Designing a small helical binder for an I66 family serine proteinase inhibitor

The site on this Streptomycetaceae inhibitor poses a mixed chemical problem: aromatic and aliphatic side chains lie on strands, bordered by charged groups and loop backbone. A binder must cover the greasy parts while leaving the polar ones either water or a partner. All structures and effects on binding described here come from prediction, and none has been measured in a laboratory.

Target sequence: MESGFYKIYHGGNLVGRRLNETPDLKPKAICNKTEDPDAVWVVEALSNGRYNLYAKGTPVSVPGEIDKRYPDMDLRCGNVEALIIERVDVMEWKLAPVNGKDDTYLITTGLGYEWMVPEPGKECEIMVMPLSGGETADTLFTFKPVPS

Starting binder, 72 residues: MNLDVDPEKMTKEELVELAKEYIKDMKEMGGNNVAKIYRKRLKKALKEGDDKQIKLTMKDAQAFMIHKLLNQ

Mutations always refer to the binder, and target residues are marked as such. Each variant is built on, and compared with, the baseline, meaning the best design so far.

Problem. On helix 3, L56 packs against target D38 and L70 against target I85. What does L56Y/L70R do?

Solution. It ranks far lower. Y56 hydrogen bonds to target D38 and R70 lies against target L25, I84 and I85, but the salt bridge from K52 to target D38 and the packing of F64 on target Y54 disappear. Those losses, or a charge beside greasy residues, may outweigh the gains.

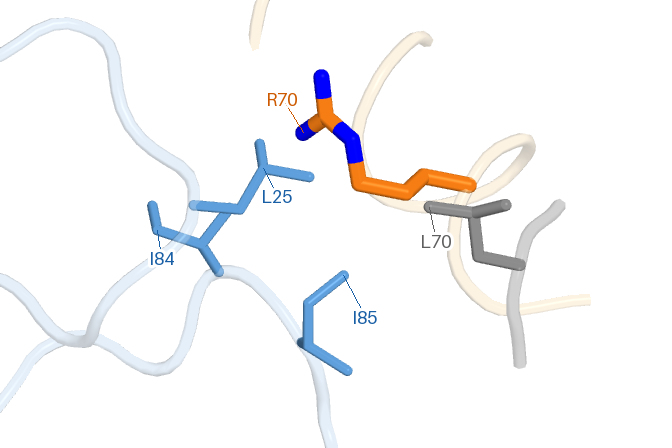
L70R near target L25, I84 and I85, with the old side chain gray, the new one orange and target residues blue. The close-ups each come from a single predicted structure, whose polar contacts are dashed; the text goes by what most predictions agree on, which may be fewer bonds.

Problem. Loop residue G31 has no steady contact. On helix 3, D60 touches target K56, while H67 packs on target P59, I84 and I85 and hydrogen bonds to nearby backbone. How does G31R/D60M/H67Y fare?

Solution. The modelled interaction gets much stronger, and this becomes the baseline. R31 forms a salt bridge with target E44 and a hydrogen bond with target Y54. M60 reaches target F5 and V40 as well as K56, and Y67 rests on target P59, L83 and I84. Charge pairing and added nonpolar coverage are both plausible causes, but their shares cannot be separated.

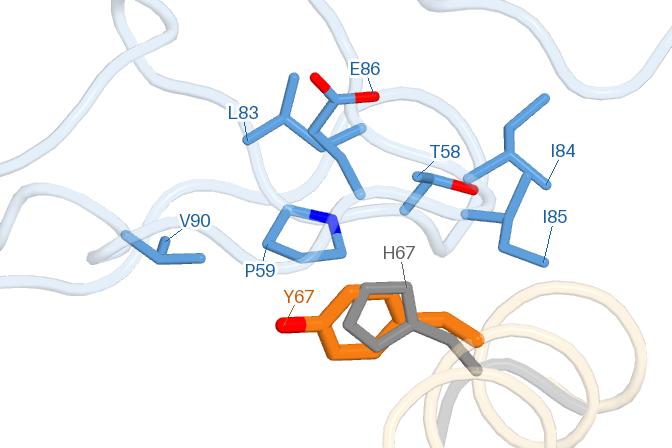
H67Y beside target P59, L83, I84 and I85.

Problem. L56 covers target D38 and V40, F64 target Y54, and Y67 target P59, L83 and I84. What follows from L56Q/F64P/Y67F?

Solution. The calculation strongly disfavors it and finds no reliable binding arrangement. Proline is the likeliest cause, since it removes an aromatic contact and interrupts the hydrogen bonding of helix 3.

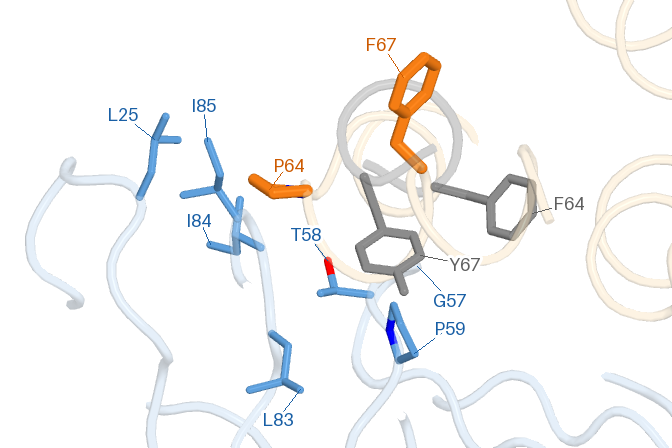
Y67F and F64P laid onto the baseline pose, near target G57, P59 and I84.

Problem. R39 on helix 2 has no lasting target contact, and Q53 on helix 3 only grazes target V146. Does R39Q/Q53A matter?

Solution. It comes out far behind in the prediction, with its placement uncertain. The contacts do not explain this.

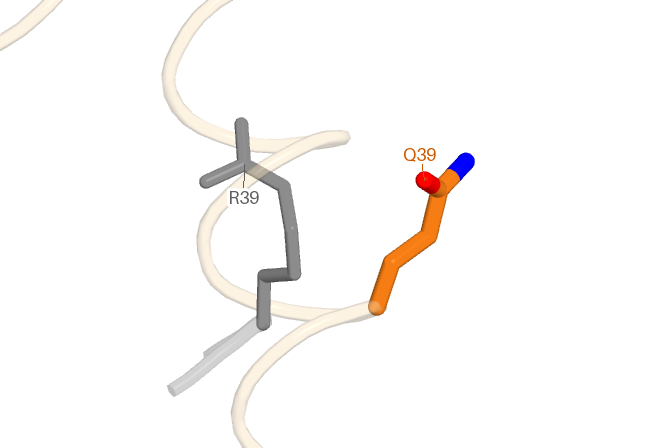
R39Q laid onto the baseline pose, with no target residue close enough to draw.

Problem. On helix 2, N33 brushes target E44 and A45, and R41 packs on target F5 and V146. Where does N33S/R41Q rank?

Solution. It is predicted to be neutral, so the baseline stays. S33 hydrogen bonds to target E44 and Q41 still covers target F5, but R31 loses its bonds to target E44 and Y54. Gains and losses may cancel.

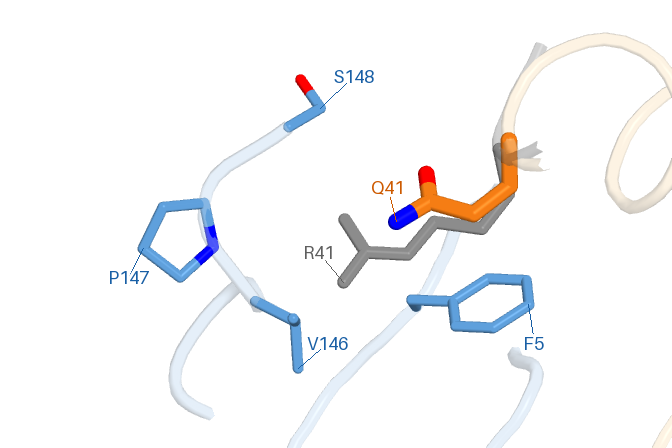
R41Q beside target F5, V146 and P147.

Problem. E48 on helix 2 touches target S148, and M60 lies on target F5, V40 and K56. What is expected of E48I/M60F?

Solution. The pair is predicted to be highly deleterious, and no dependable complex emerges. A rigid ring may fit poorly where flexible methionine sits, though E48I could also contribute.

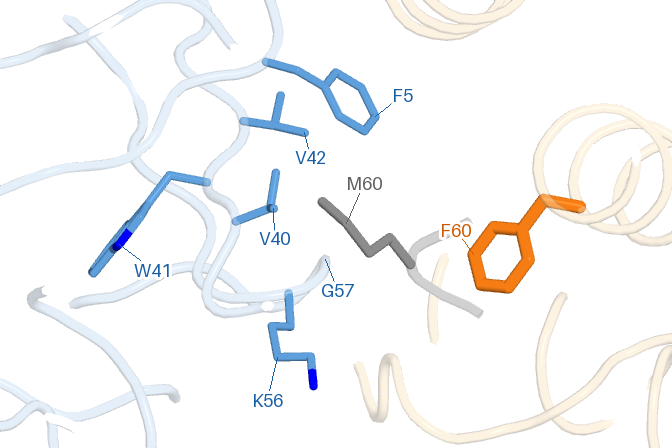
M60F laid onto the baseline pose, among target F5, V40 and K56.

Problem. F64 contacts target Y54, Y67 target P59, L83 and I84, and L70 target I85. How does F64I/Y67H/L70V compare?

Solution. It ranks far lower, without a trustworthy pose. Isoleucine and valine are shorter than the residues they replace and branch near the backbone, which may weaken both the packing and the helix.

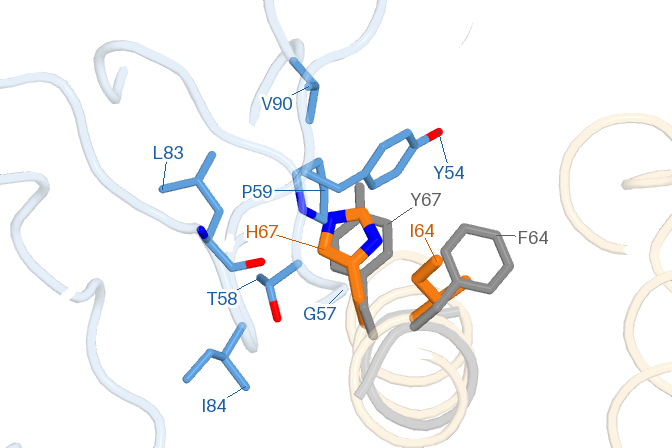
Y67H and F64I laid onto the baseline pose, near target Y54, P59 and I84.

Problem. N33 skims target E44 and A45, M60 covers target F5, V40 and K56, and A63 sits against target G57. What happens with N33G/M60K/A63M?

Solution. The modelled interaction gets much weaker and the docking becomes uncertain. Lysine would bring positive charge to a nonpolar patch beside target K56, and M63 may crowd the target's backbone.

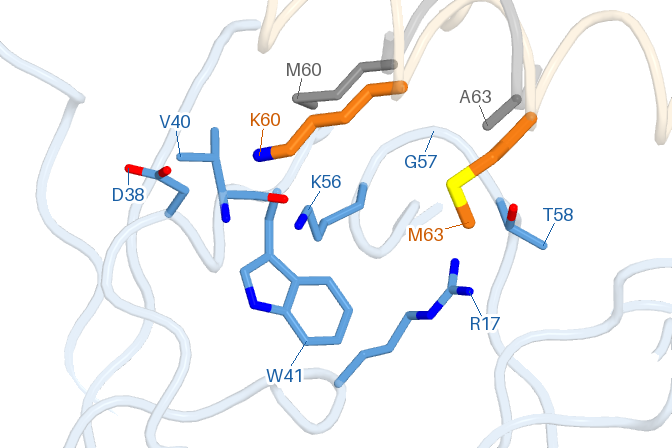
M60K and A63M laid onto the baseline pose, near target V40, K56 and G57.

Problem. R41 packs on target F5 and V146, and K44, also on helix 2, hydrogen bonds to target S148. What does R41H/K44Q do?

Solution. This variant is strongly disfavored by the calculation, which cannot place it with confidence. Histidine may cover target F5 less well than a long, flexible chain, and both mutations remove positive charge near the end of the target chain.

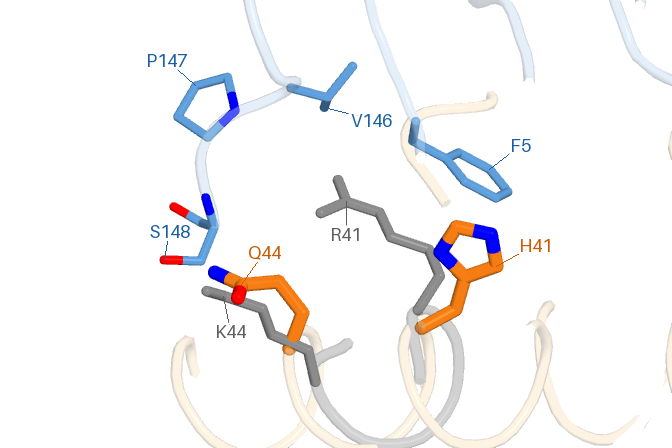
R41H and K44Q laid onto the baseline pose, near target F5, V146 and S148.

Problem. V34 on helix 2 lightly touches target E44 and Y54, R41 meets target F5 and V146, and Y67 meets target P59, L83 and I84. How does V34A/R41N/Y67E fare?

Solution. It falls far behind in the prediction, with no settled pose. Asparagine may be too short to cover target F5, and glutamate would face a largely nonpolar surface.

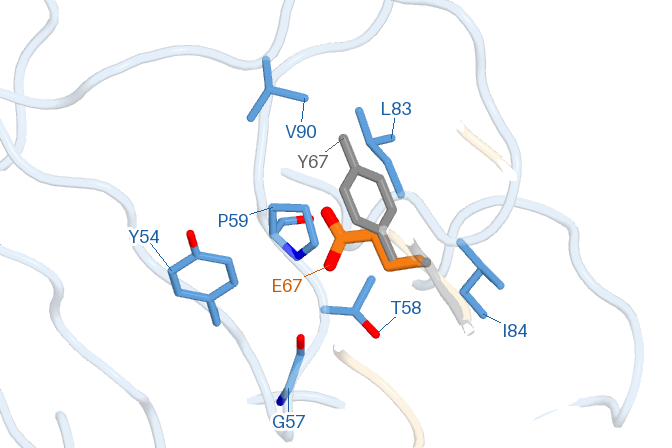
Y67E laid onto the baseline pose, near target P59, L83 and I84.

Problem. K52 on helix 3 pairs with target D38, Q53 grazes target V146, and M60 covers target F5, V40 and K56. What follows from K52R/Q53N/M60P?

Solution. The variant ranks far lower and lacks a convincing pose. The first two mutations are conservative, so suspicion falls on proline, which probably distorts helix 3 while giving up methionine's reach.

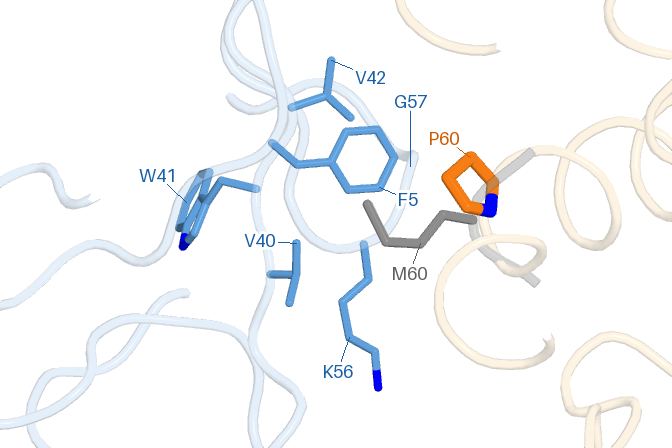
M60P laid onto the baseline pose, near target F5, V40 and K56.

Problem. I37 on helix 2 spans target S3, G4, F5, V42 and E44. L56 touches target D38 and V40, and Y67 target P59, L83 and I84. Where does I37L/L56N/Y67S rank?

Solution. It comes out about level in the prediction, and the baseline is kept. L37 retains target S3, G4 and F5, while N56 hardly reaches target D38. S67 touches target P59 and forms a backbone hydrogen bond with target E86, which also gains a salt bridge from K68. These polar links may offset the lost packing, and a ring at 67 appears dispensable.

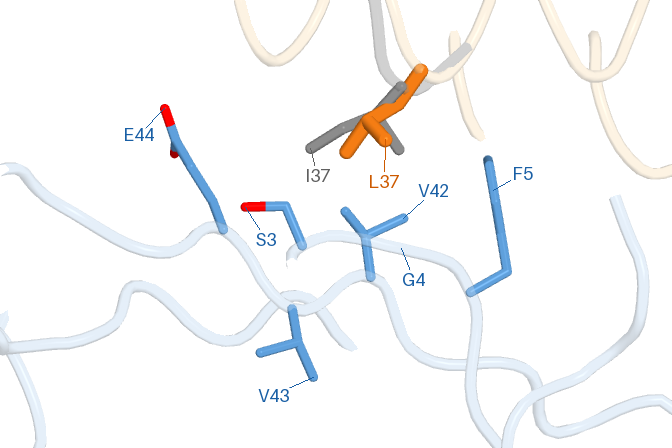
I37L beside target S3, G4, F5 and V42.

Problem. K40 on helix 2 brushes target E2, and F64 packs on target Y54. What is expected of K40Y/F64E?

Solution. The modelled interaction weakens sharply, leaving no reliable pose. Exchanging ring-on-ring packing for a carboxylate that prefers water is the likelier cause.

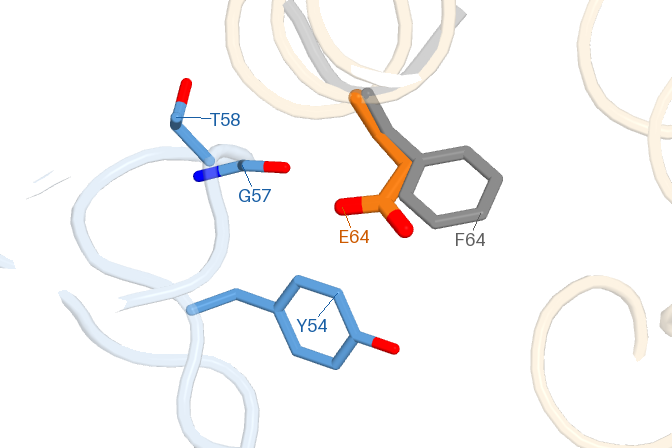
F64E laid onto the baseline pose, near target Y54 and G57.

Problem. R31 bonds to target E44 and Y54, E48 touches target S148, and F64 rests on target Y54. How does R31K/E48L/F64K compare?

Solution. It is predicted to be highly deleterious, and its position on the target is unresolved. Lysine at 31 keeps the charge but lacks arginine's broad hydrogen-bonding head, and at 64 it probably substitutes poorly for a ring.

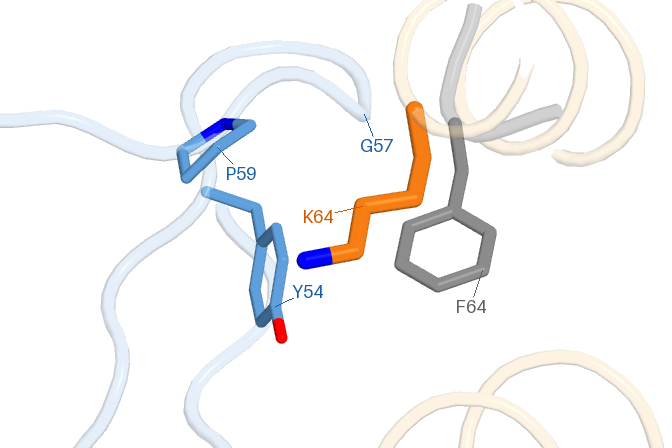
F64K laid onto the baseline pose, near target Y54, G57 and P59.

Problem. M60 lies on target F5, V40 and K56, and Y67 on target P59, L83 and I84. What does M60F/Y67L do?

Solution. The calculation strongly disfavors it and yields no credible complex. M60F again accompanies a large drop, now with a different partner, suggesting that shape matters here as well as hydrophobicity.

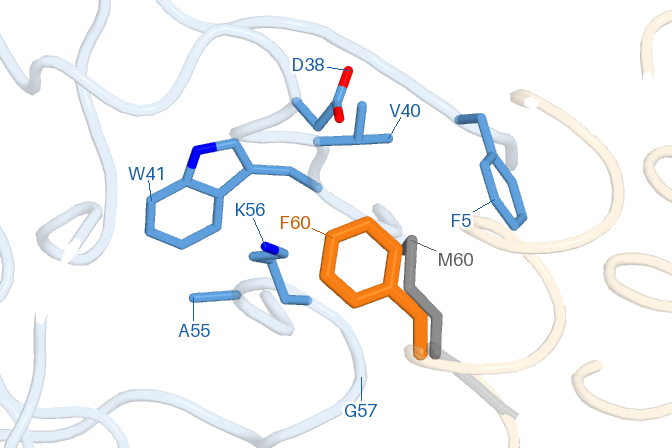
M60F laid onto the baseline pose, beside target F5, V40 and K56.

Problem. R41 contacts target F5 and V146, and Y67 target P59, L83 and I84. What happens with R41Q/Y67A?

Solution. It ranks higher and becomes the baseline. Q41 stays on target F5 and hydrogen bonds to the backbone of target V146, while A67 sits against target G57. Elsewhere, Q53 meets target P147, T57 meets target F5, and K59 replaces K52 in pairing with target D38. The smaller residue may let helix 3 settle differently, though neither mutation is tested alone.

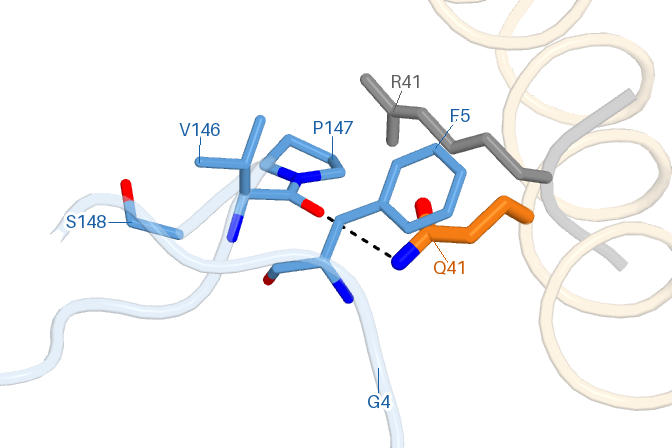
R41Q beside target F5, V146 and P147.

Problem. In this baseline, R31 hydrogen bonds to target Y54 and K44 packs on target P147. How does R31Y/K44E fare?

Solution. It comes out far behind in the prediction, with no dependable pose, and is not kept. Losing arginine's hydrogen bond, or making the binder more negative against an acidic target, could be responsible.

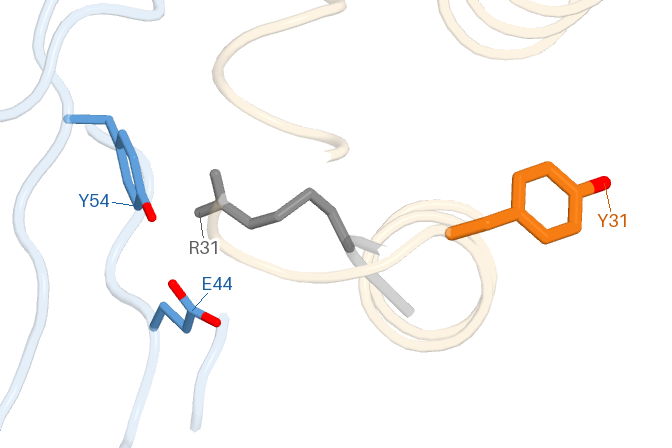
R31Y laid onto the baseline pose, near target E44 and Y54.

The best design carries G31R/R41Q/D60M/H67A relative to the start. It ranks far higher than the starting binder, and its interface is predicted with confidence.

Final binder: MNLDVDPEKMTKEELVELAKEYIKDMKEMGRNNVAKIYRKQLKKALKEGDDKQIKLTMKMAQAFMIAKLLNQ

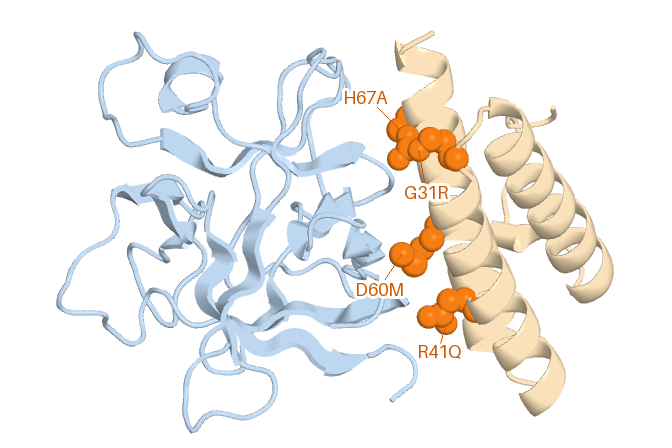
The final complex, with the target pale blue, the binder pale orange and side chains that differ from the start as orange spheres.

The predictions favor nonpolar cover over target F5, V40 and V42, supplied by an aliphatic residue at binder position 37, tyrosine at 38 and flexible methionine at 60. They favor phenylalanine at 64 against target Y54 and G57. Around this core they favor arginine at 31 toward target Y54, glutamine at 41 toward the backbone of target V146, and lysines at 59 and 68 opposite target D38 and E86. Position 67 can be small, and the best design has alanine there.

The calculation disfavors variants with proline in helix 3, a ring or lysine at 60, a replacement for F64 or R31, or histidine or asparagine at 41. Because every variant combines mutations, each of these preferences remains an inference.